Scientist: A tryptophan on a short helix stands out at this loop-rich site on a Kingella negevensis family 25 glycosyltransferase, an LPS biosynthesis protein.

The target sequence is MNLAGYVINLDRMPERMARFNQHPDACFFTRVSAHDRLDLEKIPKDDLFNEQYILNRYPKKPEILYGEIACTLSHIACWKQVAANPSLNGDDYAIIAEDDLILATDFMKLLENFCQLPDVIARQKNIILLHKLGIRHIQWSNIVAQPDSQLQIGWFDFHEDFDSDGSSLYMIKKSFAQIMVNRLKSEKPYWLADIFSAFCNSEAMAICYPPLGYIPKDNQSDIGERN

The starting minibinder is LKGFNQKLLEDLLNWFLGQPNDEELKVIYKIMEILAENPEKVDSEEVKELARELRKLQYKEAGIPEKEPPPEDVDKLAQILKGIVEVLKKN

Folding the sequences together gives this model.
């Protein structure tokens, strides 16, 4: 399995990239310049995004914010690079990170061990979350994949009852990125970046446990602000 | 736990348990000290009671303090902490 990494960073937030680069394995990731809400605010939302799906699904949400659109577009920018990456076969995965995530110690070794799990080798999932928001809500007895180490590295099959996903660290299959990029040639994006169930079937998703990174409590991100 | 690599300890707890608060850490450290000396106690009633207390503190932090921890979830939490101790002993 070949792997490639991408990290989303706003040009006006160079200190976030500098902190991300302090990790020994940061060299695995290629920087992708994030879309900036400040540039997008000059463009009518209807030219960028189809609000209808999210506003129908979340009727208490008054509007889609330009920061949320910027986050979705930034992840799409990563998917375009994944789809065009000649070093990846169609069933290979790319790793997408946001610049405010702290990678786990020995991240590449943990990722390589995770990728040796039989279910990951089978390459049946389109999206695998390597970081999941709301970890205290997870019932750990729901781990359905076998752990292969003393760390109990494993995964959950994604369930529709999981409300909060997060887009800070995940795997995407190149062939799925190609499908999404092709769809976007004829339609506008309609999903928020961290609601994967809006565009990916739950049967094609999984969650890695433990997470291979975390977001410090003191961090704020201008990318993908939600709510 | 003073004999362990403190950076690795902090990282493992952040990864597995979502940046534990001070109340959670007190219970975590009690469990881990027991398991560092006697890893077979992971199935003991002493560790199960502490793991249940920890899980209740986690639910409190998550805003669902009324939820009762399922026993199999408590058992898994104890096994996770045993695994963290074993990694720390090797590093």
């Amino acid at each position: 399995m070949n792997l490639a990494g991408y990290v989303i960073n706003l040009d006006r937030m160079p200190e976030r990239m500098a902190r991300f680069n302090q990790h020994p394995d940061a060299c695995f990731f290629t920087r992708v310049s994030a879309h900036d809400r400040l540039d997008l605010e000059k463009i009518p939302k209807d030219d960028l995004f189809n609000e209808q799906y999210i506003l129908n699904r979340y009727p208490k949400k008054p509007e889609i914010l330009y920061g949320e659109i910027a986050c979705t577009l930034s992840h799409i920018a990563c998917w375009k690079q994944v789809a065009a990456n000649p070093s990846l076969n169609g069933d290979d995965y790319a790793i997408i990170a946001e610049d405010d995530l702290i990678l786990a110690t020995d991240f590449m070794k943990l990722l390589e061990n995770f990728c040796q799990l039989p279910d990951v080798i089978a390459r049946q999932k389109n999206i695998i979350l390597l970081h999941k928001l709301g970890i205290r809500h997870i019932q750990w007895s729901n781990i359905v994949a076998q752990p292969d180490s003393q760390l109990q590295i494993g995964w959950f099959d994604f369930h529709e009852d999981f409300d909060s996903d997060g887009s800070s660290l995940y795997m995407i299959k190149k062939s799925f990125a190609q499908i999404m990029v092709n769809r976007l040639k004829s339609e506008k994006p309609y999903w928020l970046a961290d609601i994967f169930s809006a565009f990916c079937n739950s049967e094609a998703m999984a969650i890695c446990y433990p997470p291979l990174g975390y977001i410090p409590k003191d961090n704020q991100s201008d990318i993908g602000e939600r709510n | 736990l003073k004999g362990f690599n403190q950076k690795l300890l902090e990282d493992l707890l952040n990864w597995f348990l979502g940046q534990p608060n001070d109340e959670e850490l007190k219970v975590i450290y009690k469990i881990m000290e027991i398991l560092a000396e006697n890893p077979e106690k992971v199935d003991s009633e002493e560790v199960k009671e502490l793991a249940r207390e920890l899980r209740k503190l986690q639910y409190k932090e998550a805003g669902i303090p009324e939820k009762e921890p399922p026993p199999e979830d408590v058992d898994k939490l104890a096994q996770i902490l045993k695994g963290i101790v074993e990694v720390l002993k090797k590093n």

Colleague: That tryptophan is W140. Every residue we name above 100 is the target's, and the rest are the binder's. All structures and binding outcomes here are model outputs, not measurements.

Scientist: The first round is P70A, at a loop proline that grazes Q139. True or false: predicted binding changes very little.

Colleague: True. Alanine makes no steady target contact, so the proline's touch probably adds little. The starting design stays.

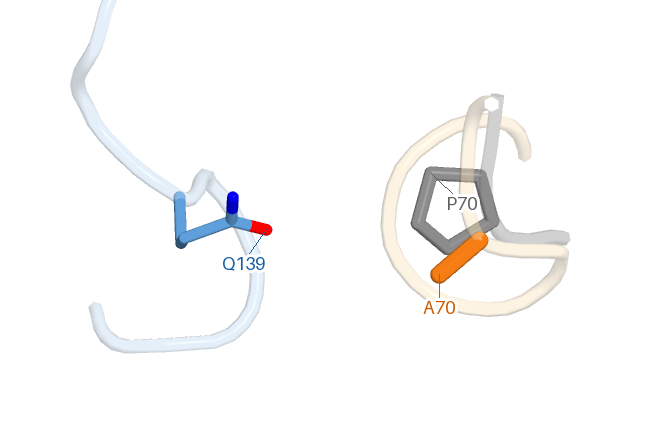
P70A beside Q139, with the old side chain gray, the new one orange and target residues blue. Throughout, dashed lines are the polar contacts of just the one model drawn; the text goes by what most predictions agree on, which may be fewer bonds.

Scientist: In helix 1, W15 rests against A104, T105 and Y214. What's the predicted outcome of W15R?

Colleague: A large improvement, making this the best design so far. Arginine keeps A104 and Y214, reaches P211, L212 and G213, and hydrogen-bonds to the P211 backbone. Its long stem can lie along the loop while its tip donates to a carbonyl, which likely explains the gain.

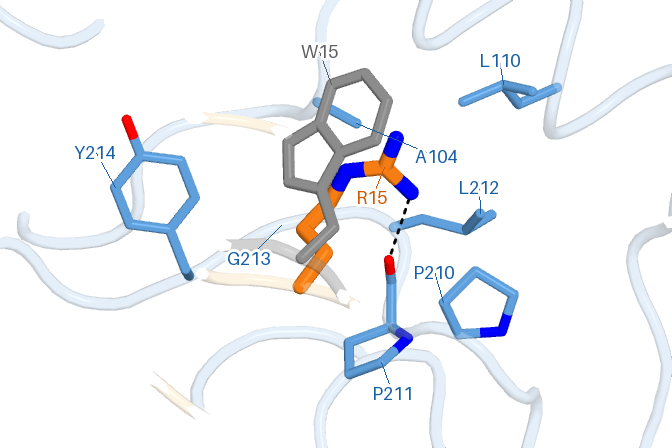
W15R with A104 and the loop from P210 to Y214.

Scientist: Next, R15K replaces that arginine, while K67N changes a loop lysine that brushes Q139. What's the verdict?

Colleague: Unfavorable: weaker predicted binding, so we keep neither. K15 touches only A104 and P210, without the P211 bond, and N67 has no steady contact. Positive charge alone may be insufficient at 15, though the pairing prevents assigning blame.

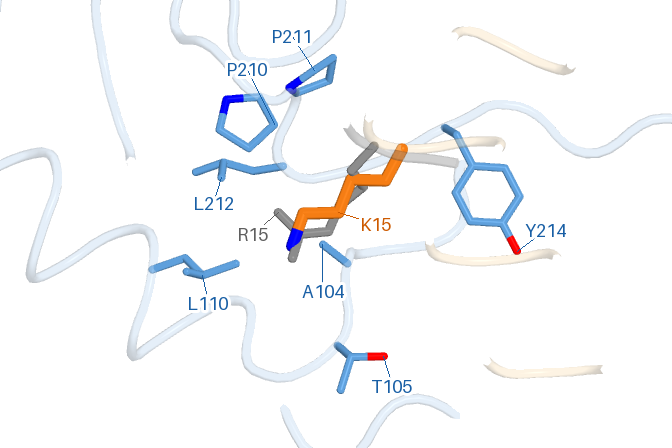
R15K with A104, T105, P210, P211 and Y214.

Scientist: Does R15L alone, at that same loop-binding arginine, weaken or strengthen the grip?

Colleague: The model says it weakens it, so R15 stays. Leucine contacts only A104. It is shorter and has no side-chain hydrogen-bond donor, suggesting that this spot rewards reach and a polar tip.

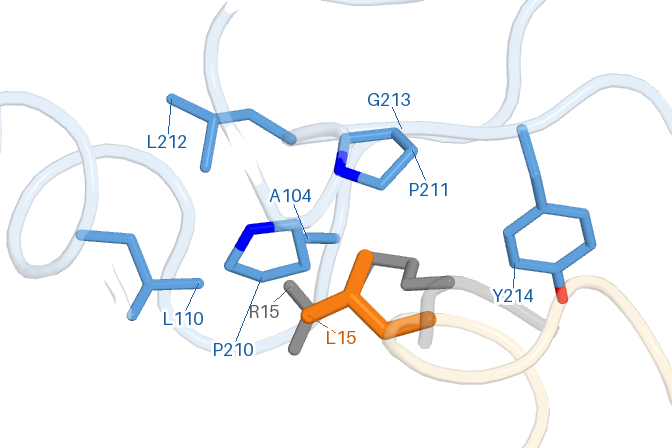
R15L with A104 and the loop from P210 to Y214.

Scientist: Now R15A comes with F16V. Beside the arginine in helix 1, F16 lies against L151, Y209 and P210, and its backbone bonds to Y209. Can this variant out-bind the best design so far?

Colleague: No, it is predicted to fall far short, and we drop it. The model cannot place the binder with confidence, so there are no reliable contacts to read. Shrinking two neighbors plausibly removes too much packing, but their separate shares are unknown.

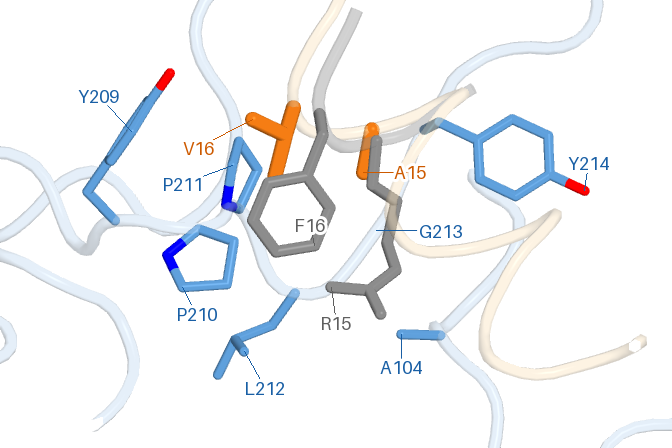
R15A and F16V with A104 and residues Y209 to Y214.

Scientist: L17, also in helix 1, only skims R136 in the current design. True or false: L17K changes predicted binding very little.

Colleague: False; it deteriorates sharply, so leucine stays. K17 gains a backbone hydrogen bond to R136, while R15 loses L212 and I84 loses L151. Those contacts hardly explain such a drop. A positive charge near R136 and the hydrophobic I135 and W140 may be costly.

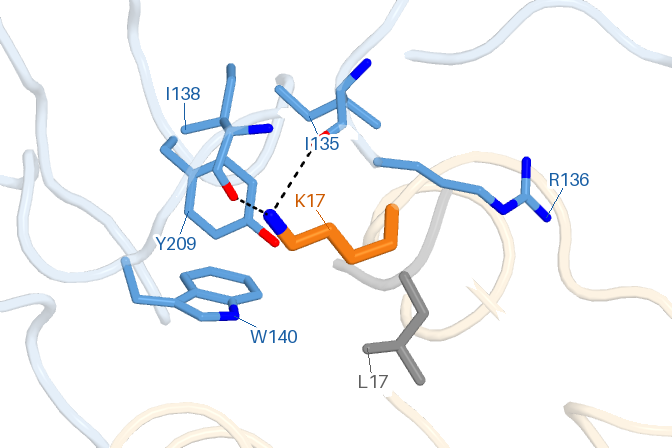
L17K with I135, R136, I138, W140 and Y209.

Scientist: L77 in helix 5 leans on W140. What's the outcome of L77A?

Colleague: No meaningful shift in the prediction, and it isn't kept. Alanine still touches W140, and I80 picks up Y209. With several binder residues around the tryptophan, leucine's extra bulk seems dispensable.

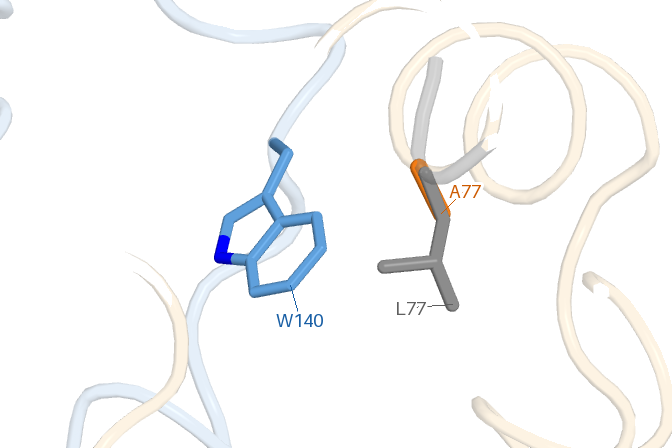
L77A beside W140.

Scientist: E24 in helix 2 forms a salt bridge with R136. What's the verdict on E24K?

Colleague: Strongly unfavorable: much weaker predicted binding, so E24 stays. Lysine finds no steady partner and the binder shifts. Q19 and Q58 lose contacts with R136, and F16 leaves L151. Turning attraction into repulsion probably unsettles the arrangement around that arginine.

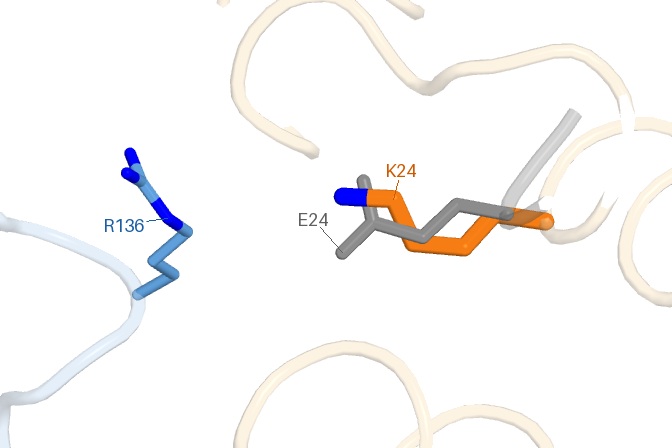
E24K beside R136.

Scientist: R55 in helix 4 hydrogen-bonds to the backbone of R136 and I138 and lies against W140. Does R55L loosen or tighten the grip?

Colleague: It loosens it in the model, so arginine remains. Leucine makes neither bond and scarcely reaches W140, while F16 and I84 lose L151. A purely hydrophobic group may be a poor neighbor for that polar backbone.

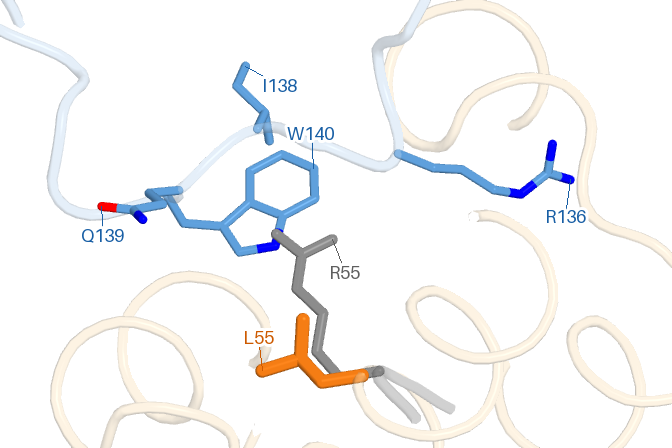
R55L with R136, I138, Q139 and W140.

Scientist: G83 in helix 5 makes glancing contact with S149 and L151. Can G83S out-bind the best design so far?

Colleague: No, it ties in the prediction and isn't adopted. Serine settles against L151, so there appears to be room for a small side chain, but little reward.

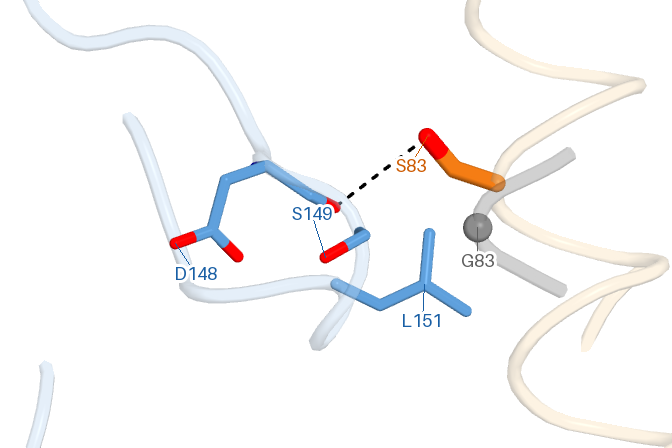
G83S with D148, S149 and L151.

Scientist: E61 in helix 4 sits against R136. True or false: E61A leaves predicted binding much the same.

Colleague: True, and we keep E61. Alanine still touches R136. Unlike E24, this glutamate has no modelled salt bridge, which may be why its charge is expendable.

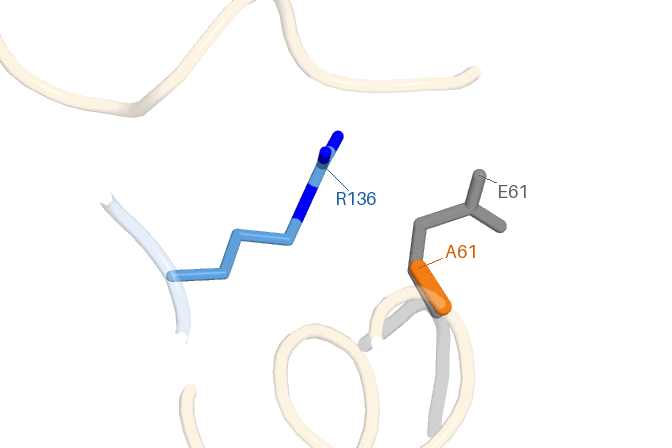
E61A beside R136.

Scientist: E61Q changes that same neighbor of R136, together with P20I, at a loop proline whose backbone bonds to K217. What's the outcome?

Colleague: No meaningful predicted shift, so neither carries forward. Q61 adds a hydrogen bond to R136, but I20 only brushes R136 and K217. G18 loses its bond to R136, and Q19 its bond to I215. Gains and losses may cancel, or all may be minor.

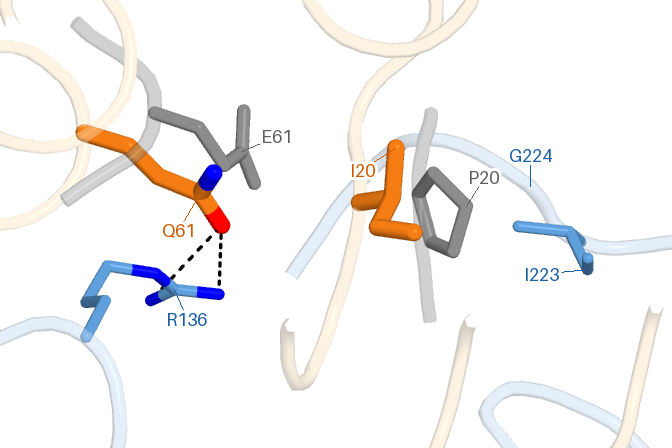
P20I and E61Q with R136, I223 and G224.

Scientist: Next are D11E and Q19Y. D11, in helix 1, touches A104 and bonds to the T105 backbone. Q19, in the following loop, bonds through its backbone to R136 and also to the I215 backbone. What's the verdict?

Colleague: Favorable: stronger predicted binding, and both join W15R in the best design so far. E11 keeps the old contacts, packs against T105 and Y214, and adds another hydrogen bond to T105. Y19 retains both bonds, adds one to H131, and nestles against L133, Y214 and Q220. Glutamate's extra reach and tyrosine's hydroxyl-tipped ring could each help, but neither is tested alone.

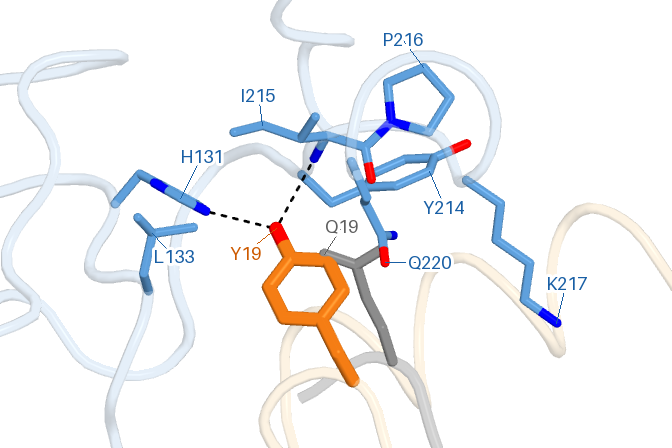
Q19Y with H131, L133, Y214, I215 and Q220.

Scientist: In this design, L17 rests on W140. Does L17M weaken or strengthen the grip?

Colleague: Neither, the predicted grip is essentially unchanged, and leucine stays. Methionine only grazes I135, R136 and Y209. Given the lysine result, staying uncharged and hydrophobic may matter more here than exact shape.

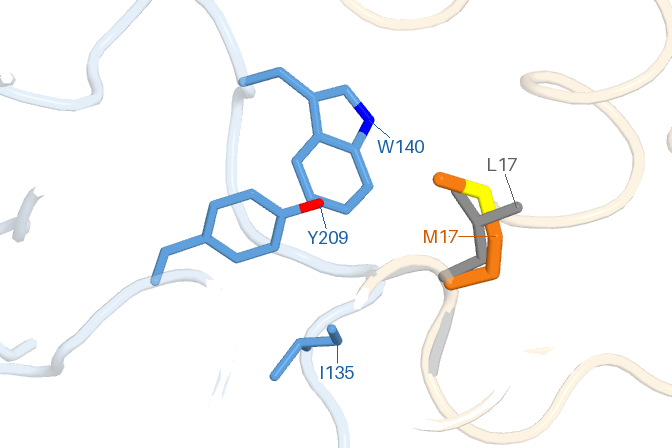
L17M with I135, W140 and Y209.

Scientist: E86 in helix 5 touches Q150 and hydrogen-bonds to it. Can E86Q out-bind the best design so far?

Colleague: No, the model gives a tie, so E86 remains. Glutamine has no steady target contact. The lost bond may be worth little because water can satisfy both partners instead.

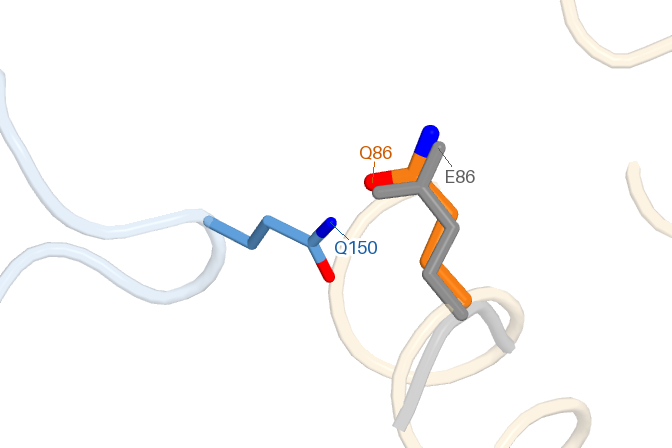
E86Q beside Q150.

Scientist: R55 still bonds to the R136 and I138 backbone and lies against W140. True or false: R55Q changes predicted binding very little.

Colleague: True, and it isn't adopted. Glutamine loses both bonds and hardly touches W140, while D73 gains contacts with W140 and S141. So those bonds appear dispensable here. Glutamine's polarity may suit the spot better than leucine does, although the two are tested in different backgrounds.

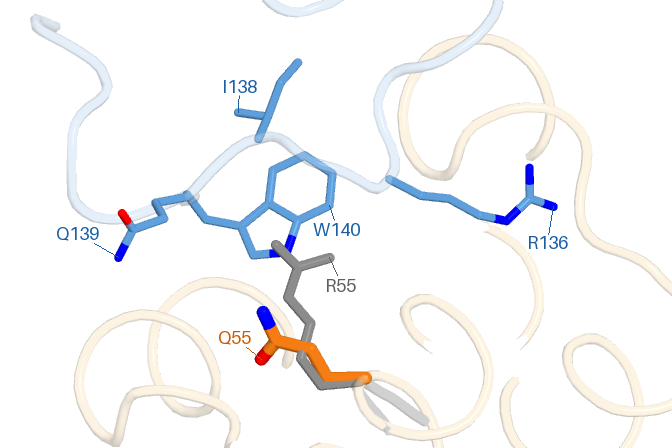
R55Q with R136, I138, Q139 and W140.

Scientist: Which design comes out best overall?

Colleague: The one carrying D11E, W15R and Q19Y, with a confidently modelled interface and far better predicted binding than the start.

Its sequence is LKGFNQKLLEELLNRFLGYPNDEELKVIYKIMEILAENPEKVDSEEVKELARELRKLQYKEAGIPEKEPPPEDVDKLAQILKGIVEVLKKN

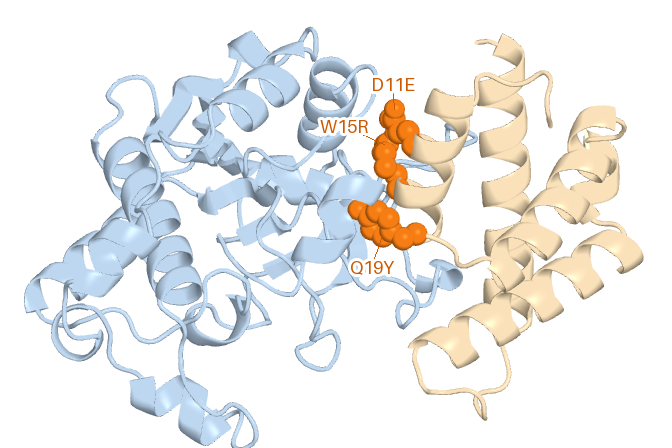
The final complex, with the target pale blue, the binder pale orange and the mutated side chains as orange spheres.

Scientist: So what does this target want from a binder?

Colleague: The predictions favor arginine at 15, running along the loop from P211 to Y214 and bonding to its backbone. They favor glutamate at 11 near T105 and tyrosine at 19 near H131, as a pair. They also favor an acid at 24 facing R136 and a hydrophobic residue at 17. F16 covers L151, Y209 and P210, though it is never changed alone. Position 55 accepts arginine or glutamine, and the substitutions tried at 61, 70, 77, 83 and 86 matter little.

The predictions argue against lysine at 17 or 24, leucine at 15 or 55, and shrinking 15 and 16 together.